# Fitting a nanobody to the surface of MliC

A phenylalanine in a surface loop is the most distinctive residue of the site examined here, offering an aromatic ring among acidic loops and short stretches of strand. It belongs to MliC, the membrane-bound lysozyme inhibitor of c-type lysozyme, from Parasphingopyxis. The binder was a 112-residue nanobody. All structures and outcomes were computed, with effects on binding predicted from modelled interfaces rather than measured.

Target sequence: MRSMAIATTFLALGACSGGSTTDTAEPDTAGPGTDIVAPETHEAIPQAFQGRWDFTEDTCADPGSEMRLDIEADRISYYESSATPETITQTGPGALTVDHRFSGEGEEWTETLAYSLSEDGERLTVTSPDGSMSVRMRCPA

Starting nanobody: EVQLVESGGGLVQAGGSLRLSCVASGIISSRRPLAWYRQPPGNERDWVATIAGSNSQYADSVKGRFTVSRDNAKNTLYLQMNSLEPEDTATYYCWDDRRRIWGQGTLVTVSS

This is the structural model for those sequences.
């Protein structure tokens, strides 16, 4: 008899799985304050992401900067385009995935972008699905 | 039709230098954010450097060894790579942030 027979499953003594395992029934040991934080959707961009963002301190002061990014609760403005967020999903501490409806230069399109804050909230990374990214600093108020 | 064309890649010994070029079609603003990325064999694409206007930023792994620059009259982005290490082996890509387009890539192989 073959222990590895594909059609007969695992008949070998050394390859026998334990067969049925006990159900992975969750024991009810969770008390108050042990909640698991799951990704959630938001109705507006969280305030920690809001504000003006640009490439460097010098570009923050440059009205012609092409790295300018203004994030509001219900609008995200890039150079020569702006977007309404349609779905805002929190994917972790300081991390969002946003489905955008963009408008700019006579065109409209949709795009999903990820936003990630640094630990101190002073840098913002924007990542696209193709793996491109840009890093900005928070501009002074 | 906007295109980005990288060149200057090749085989180089560790400790050597290369200069990569990326020529863009059309007129590009001096403020246009342009970047270099690299994709090591079997890995994801990593950011290397960005230039916008006279400002530049670098990944920590290349600071002090690589210099990004541009010649706006030629619509050309450069990456000067010095003190190359085997870990710098990758296909290097040019990126136009506003048009959101990639170049075709140029392979750099650093032998030990």
């Amino acid at each position: 008899m073959r222990s590895m027979a594909i059609a007969t499953t695992f008949l070998a003594l050394g390859a026998c799985s334990g067969g049925s395992t006990t159900d992975t029934a969750e024991p009810d040991t969770a008390g108050p304050g042990t909640d698991i934080v799951a990704p959630e959707t938001h109705e507006a961009i969280p305030q920690a992401f809001q504000g003006r963002w640009d490439f460097t301190e010098d570009t923050c002061a440059d009205p012609g900067s092409e790295m300018r990014l203004d994030i509001e609760a219900d609008r995200i403005s890039y150079y020569e385009s702006s977007a309404t967020p349609e779905t805002i999903t929190q994917t972790g501490p300081g991390a969002l995935t946003v489905d955008h409806r963009f408008s700019g230069e006579g065109e409209e399109w949709t795009e999903t972008l990820a936003y990630s804050l640094s630990e101190d909230g002073e840098r913002l990374t924007v990542t696209s699905p193709d793996g491109s990214m840009s890093v900005r600093m928070r501009c002074p108020a | 039709e906007v295109q980005l064309v990288e060149s200057g890649g090749g085989l180089v010994q560790a400790g050597g230098s290369l200069r990569l070029s990326c020529v863009a079609s059309g007129i590009i603003s001096s403020r246009r954010p342009l970047a270099w990325y690299r994709q090591p064999p079997g890995n994801e694409r990593d950011w290397v450097a960005t230039i916008a206007g006279s400002n530049s930023q670098y990944a920590d792994s290349v600071k002090g060894r690589f210099t990004v620059s541009r010649d706006n009259a030629k619509n050309t982005l450069y990456l000067q790579m010095n003190s190359l290490e085997p870990e710098d082996t990758a296909t290097y890509y040019c990126w136009d942030d506003r048009r959101r387009i990639w170049g075709q890539g140029t392979l750099v192989t650093v032998s030990s």

Residues are numbered sequentially along each chain, without an antibody numbering scheme. Every replacement was made in the nanobody, and each design was compared with the current lead, initially the starting sequence.

In the starting model, Thr50, Ala52, Asn55 and Gln57 of the binder's CDR2 gathered around target Phe55. CDR1 faced target Asp62 and Glu66, while arginines in CDR3 paired with target Glu80 and Glu111. Framework aromatics lay against target Asp130, Ser132 and Met133.

## Asn55→Tyr + Ser56→Thr + Arg98→Lys

This design ranked far lower than the starting nanobody. In CDR2, Asn55 had rested against target Phe55 and Thr56 and hydrogen-bonded to the latter, while Ser56 only grazed Phe55. In CDR3, Arg98 had contacted target Tyr79 and formed a salt bridge with Glu80. The variant could not be placed on the target with confidence, so its contacts were unknown and no single replacement could be blamed.

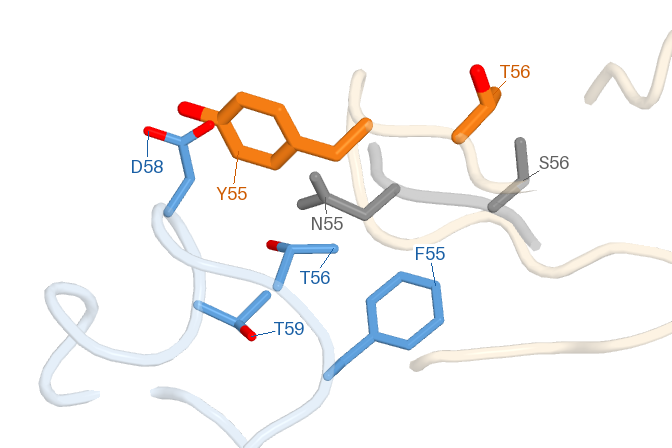
Asn55→Tyr + Ser56→Thr near target Phe55, Thr56, Asp58 and Thr59, with old side chains in gray, new ones in orange and target residues in blue. Throughout, dashed lines are the polar contacts of just the one model drawn; the text goes by what most predictions agree on, which may be fewer bonds.

## Arg31→Lys + Ser54→Gly + Asp97→Met

Predicted affinity rose sharply, and this design became the current lead. In CDR1, Lys31 kept the arginine's salt bridge to target Asp62 and its contact with Glu66, but gave up its hydrogen bond and packing with Gly64. Position 54 in CDR2 had no stable target contact before or after. In CDR3, Asp97 had only brushed target Met67, Ser134 and Arg136, whereas Met97 settled against Met67 and Ser134.

Exchanging a carboxylate for a flexible, nonpolar side chain beside a target methionine was a plausible source of the gain, although the three replacements were not tested separately.

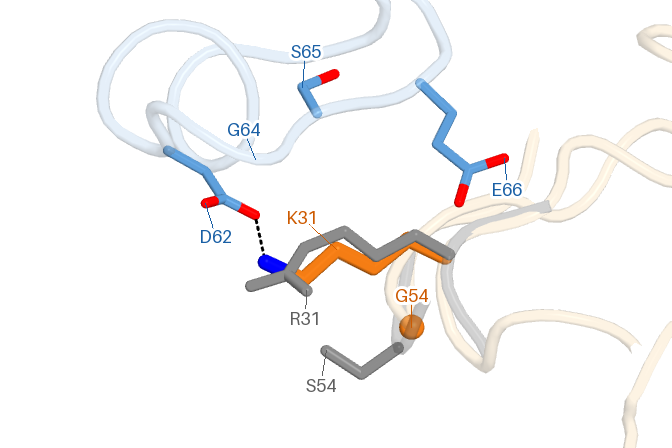
Arg31→Lys + Ser54→Gly, shown with target Asp62, Gly64, Ser65 and Glu66.

## Thr50→Ile

The replacement was predicted to be highly damaging, and the current lead stood. Thr50 in CDR2 lay against target Phe55; isoleucine kept that contact and also reached Met67. The added nonpolar contact did not explain the loss. Possibly the space was too tight for the larger side chain, or the threonine hydroxyl helped to organize the binder.

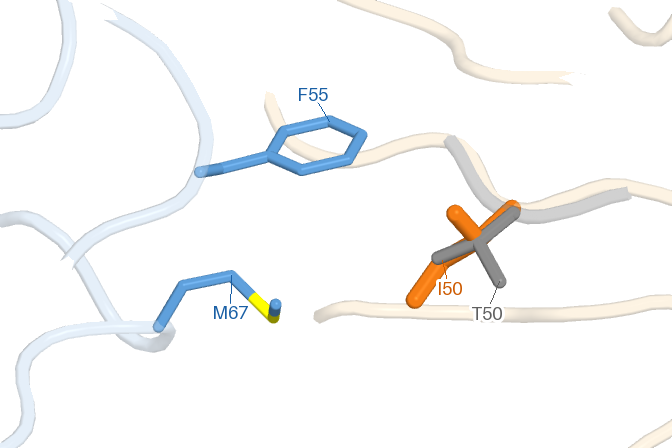
Thr50→Ile beside target Phe55 and Met67.

## Gln57→His + Met97→Val + Arg100→Pro

The combination ranked far below the current lead and was dropped. It altered three contact points at once: Gln57 had touched target Phe55 and hydrogen-bonded to the Val135 backbone, Met97 had lain against target Met67 and Ser134, and Arg100 had paired with target Glu111. No reliable binding orientation emerged. Valine has less reach than methionine, and proline removes a charge while restricting the backbone, but their individual effects remained unresolved.

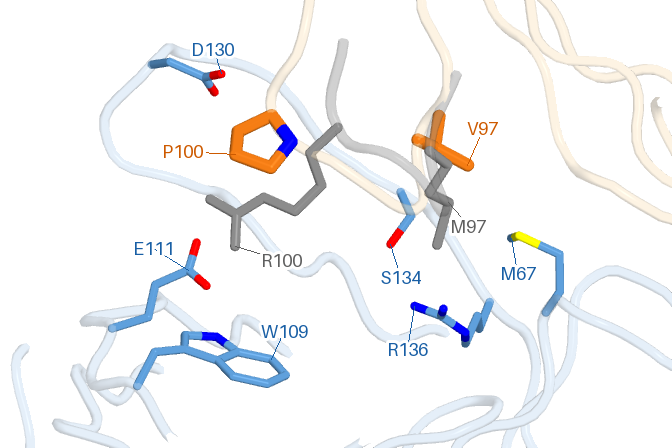
Met97→Val + Arg100→Pro laid onto the earlier design's pose, with target Met67, Trp109, Glu111, Asp130, Ser134 and Arg136.

## Met97→Tyr

Predicted affinity fell, so methionine stayed. Tyr97 retained contact with target Ser134, packed against Met133 and hydrogen-bonded to its backbone, but no longer lay against Met67. This suggested that a flexible chain reaching target Met67 was worth more here than a rigid ring with an extra hydrogen bond.

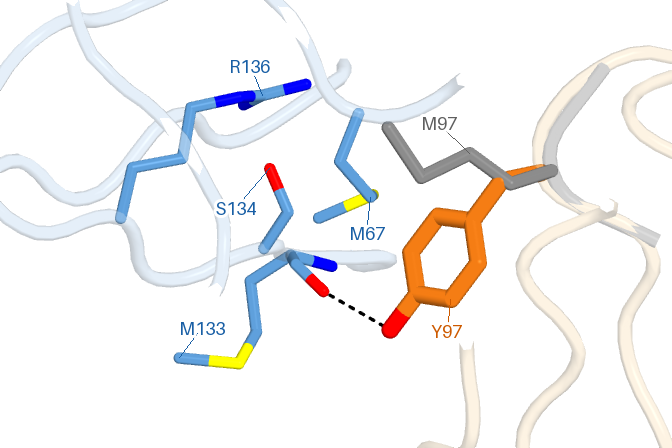
Met97→Tyr among target Met67, Met133, Ser134 and Arg136.

## Asn55→His

This replacement was predicted to be advantageous and was carried into a new lead. Binder His55 preserved the asparagine's packing on target Phe55 and Thr56. It lost the hydrogen bond to Thr56 but extended to the target's helical residues Asp58 and Thr59. A compact, polar ring probably covered this partly aromatic, partly polar patch more fully. The earlier tyrosine at this position had come with two other replacements, so it did not establish a size limit.

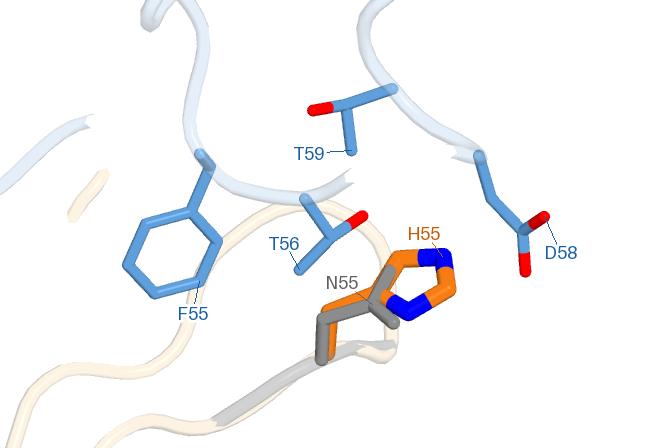
Asn55→His with target Phe55, Thr56, Asp58 and Thr59.

## Thr50→Ser

With serine at position 50, the design ranked much lower, and threonine was retained. Ser50 still touched target Phe55, while elsewhere binder Arg100 lost a hydrogen bond to target Ser128. Serine keeps threonine's hydroxyl but lacks its methyl group; isoleucine keeps the branching but is larger and lacks the hydroxyl. Together, the two results suggested a need for threonine's particular size and chemistry.

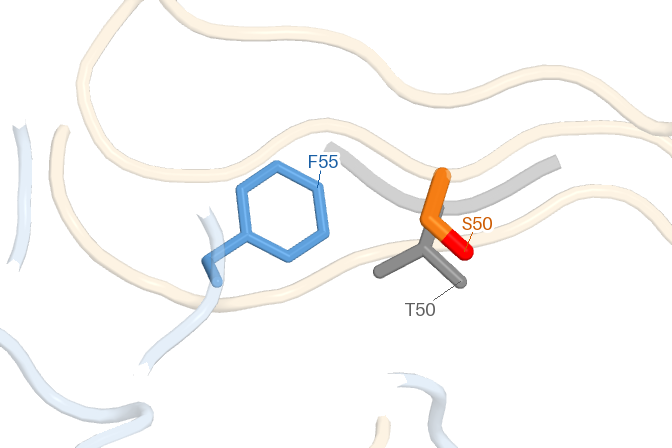
Thr50→Ser next to target Phe55.

## Gln57→Ala

Shortening Gln57 was expected to hurt binding severely, and the change was rejected. In the current lead, this CDR2 glutamine rested on target Phe55 and hydrogen-bonded to the backbones of both Phe55 and Val135, linking a loop and a strand. The alanine variant gave no trustworthy model of the complex. A methyl group has neither the reach nor the polarity for such a link, which probably accounted for the loss.

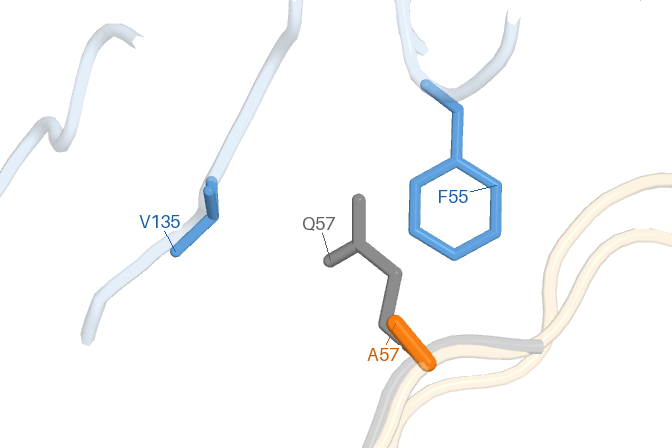
Gln57→Ala laid onto the earlier design's pose, near target Phe55 and Val135.

## Ala52→Tyr

Predicted affinity dropped steeply, leaving the current lead in place. Ala52 in CDR2 had contacted only target Phe55. Tyrosine also reached Thr59, Ser65, Glu66 and Met67, with hydrogen bonds to Ser65 and the Glu66 backbone, and binder Arg98 gained a salt bridge to target Glu66.

CDR1, however, lost much of its hold. Binder Ser29 no longer hydrogen-bonded to target Glu66, and binder Lys31 lost both its salt bridge to Asp62 and its packing on Glu66. The ring appeared to win its contacts by displacing more valuable ones.

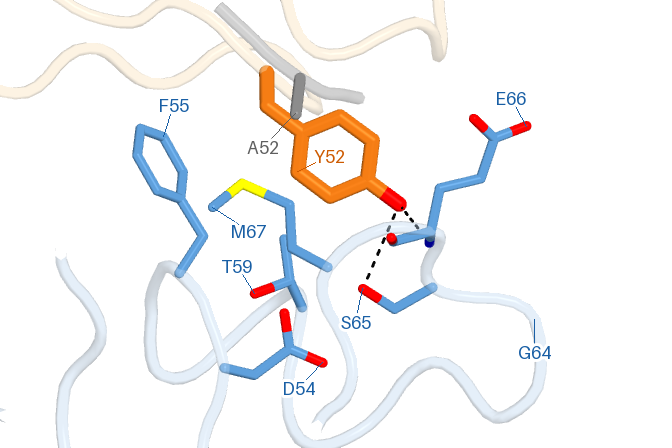
Ala52→Tyr with target Asp54, Phe55, Thr59, Gly64, Ser65, Glu66 and Met67.

## Gln57→Tyr

This design also ranked far lower and was set aside. The glutamine's bridge between the backbones of target Phe55 and Val135 depended on a slender side chain ending in an amide, and with tyrosine the position of the nanobody became uncertain. Since both a smaller and a larger residue had fared poorly, hydrogen-bond geometry seemed more important here than bulk.

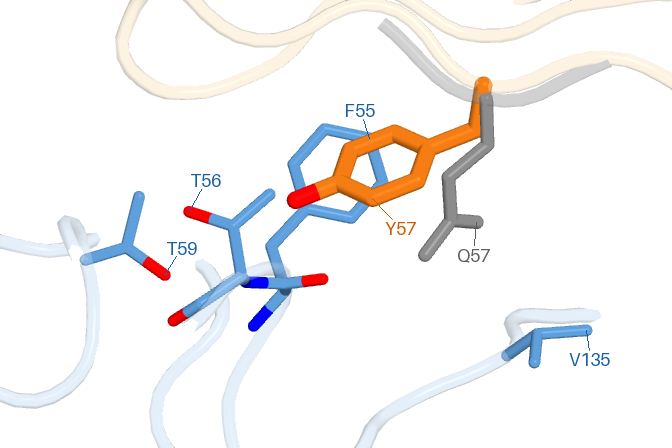
Gln57→Tyr laid onto the earlier design's pose, with target Phe55, Thr56, Thr59 and Val135.

## Arg32→Pro + Gln57→Lys + Arg100→Leu

Together these replacements were predicted to be very damaging, and none was kept. They removed the side chains behind the Arg32 salt bridge to target Glu66, the Gln57 backbone hydrogen bonds, and the Arg100 interactions with target Glu111 and Ser128. No dependable complex was obtained. The result agreed with the sensitivity of position 57, but could not show how much either arginine mattered.

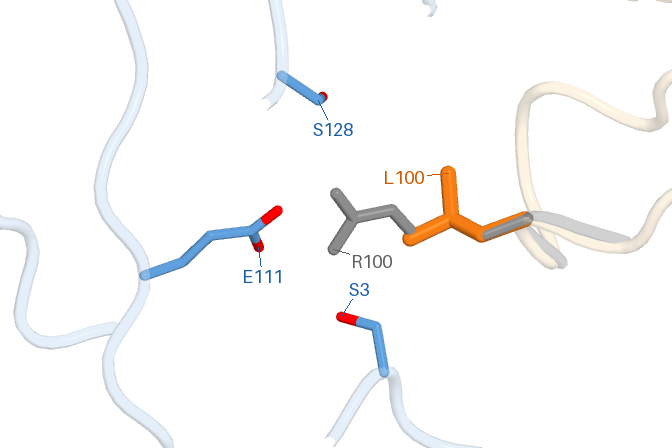
Arg100→Leu laid onto the earlier design's pose, with target Ser3, Glu111 and Ser128.

## Arg98→Ile

Predicted affinity rose, and the isoleucine design became the current lead. Arg98 in CDR3 had by then been forming salt bridges with target Glu80 and Glu105; Ile98 instead packed against target Glu66 and Tyr79. The gain came even though binder Met97 lost contact with target Ser134 and binder Arg100 lost its hydrogen bond to Ser128. Surface salt bridges often contribute little because they compete with water, so covering the tyrosine ring and the aliphatic part of Glu66 may have been the better use of this position.

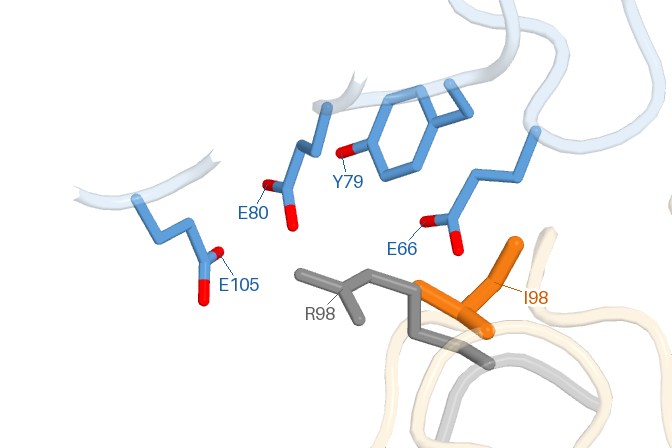
Arg98→Ile amid target Glu66, Tyr79, Glu80 and Glu105.

## Arg32→His

The histidine design ranked lower, and arginine remained. In CDR1, the salt bridge from Arg32 to target Glu66 became a hydrogen bond. Binder Met97 regained target Ser134 and binder Arg100 regained Ser128, but these did not compensate. Histidine is shorter and mostly uncharged at neutral pH, so the result suggested that this particular charge pair was worth keeping.

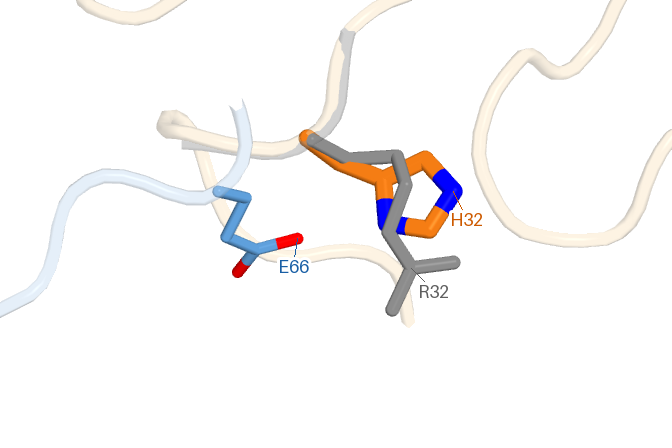
Arg32→His facing target Glu66.

## Ile51→Leu

This replacement was predicted to be tolerated, with no clear change in rank, and the current lead was kept. Ile51 in CDR2 scarcely met target Phe55, and leucine made no persistent target contact. Elsewhere, binder Ala52 reached target Met67, and binder His55 and Arg100 gained hydrogen bonds to target Asp58 and Ser128, respectively, without evident benefit. A conservative exchange outside the main contact surface apparently mattered little.

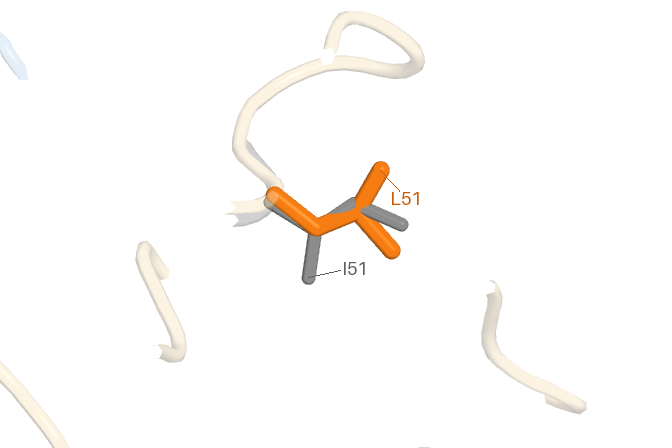
Ile51→Leu, with no target residue close enough to be drawn.

## Ala52→Trp

Tryptophan was expected to hurt binding greatly and was not adopted. Alanine had fitted against target Phe55, whereas the variant could not be confidently positioned at all. Taken with the tyrosine result, this suggested too little room for a large ring between CDR2 and the target.

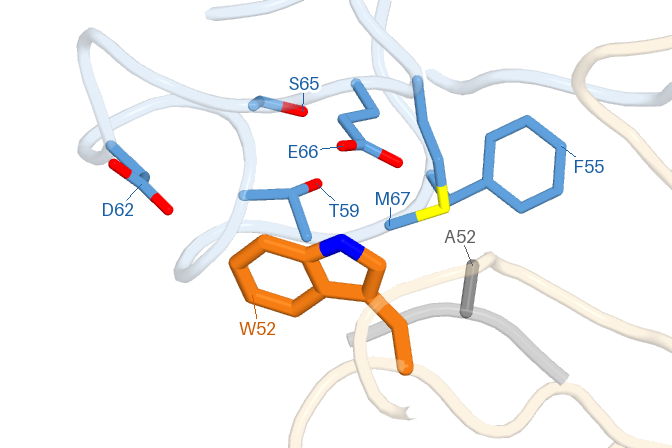
Ala52→Trp with target Phe55, Thr59, Asp62, Ser65, Glu66 and Met67.

## The resulting nanobody

The best design overall carried Arg31→Lys + Ser54→Gly + Asn55→His + Asp97→Met + Arg98→Ile. It ranked far higher than the starting nanobody, and its interface was predicted with confidence.

Final sequence: EVQLVESGGGLVQAGGSLRLSCVASGIISSKRPLAWYRQPPGNERDWVATIAGGHSQYADSVKGRFTVSRDNAKNTLYLQMNSLEPEDTATYYCWDMIRRIWGQGTLVTVSS

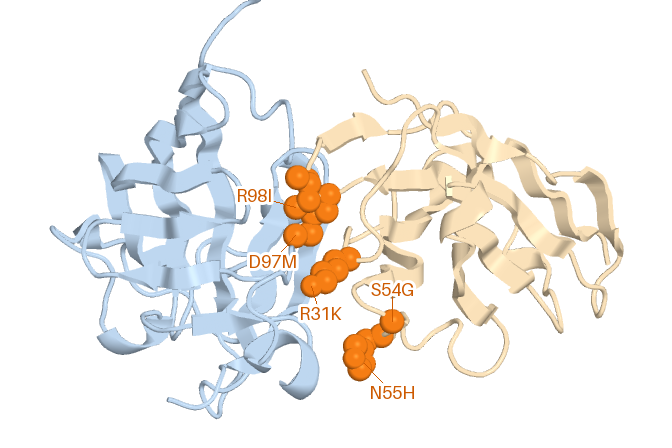
The final complex, with the target in pale blue, the binder in pale orange and side chains that differ from the start as orange spheres.

## What the target wants from a binder

Around target Phe55, the predictions favored a closely fitted CDR2: threonine at 50, a small alanine at 52, histidine at 55 reaching toward target Asp58, and glutamine at 57 bonding to the target backbone. In CDR3 they favored nonpolar side chains, with a flexible Met97 against target Met67 and Ile98 against target Glu66 and Tyr79.

Positive charge suited the acidic loop, where binder Arg32 paired with target Glu66 and binder Lys31 with Asp62. The best model also paired binder Arg99 and Arg100 with target Glu105 and Glu111, placed binder Ser29 and Pro33 at Glu66, and set binder Tyr37, Trp47, Trp95 and Trp102 along target Asp130, Ser132 and Met133. These supporting contacts were not tested individually.

The predictions argued against large rings at binder position 52, tyrosine at 97, histidine at 32, and every tested departure from Thr50 or Gln57. Additional contacts were no guarantee of higher predicted affinity, especially when they came at the expense of the CDR1 hold on target Asp62 and Glu66.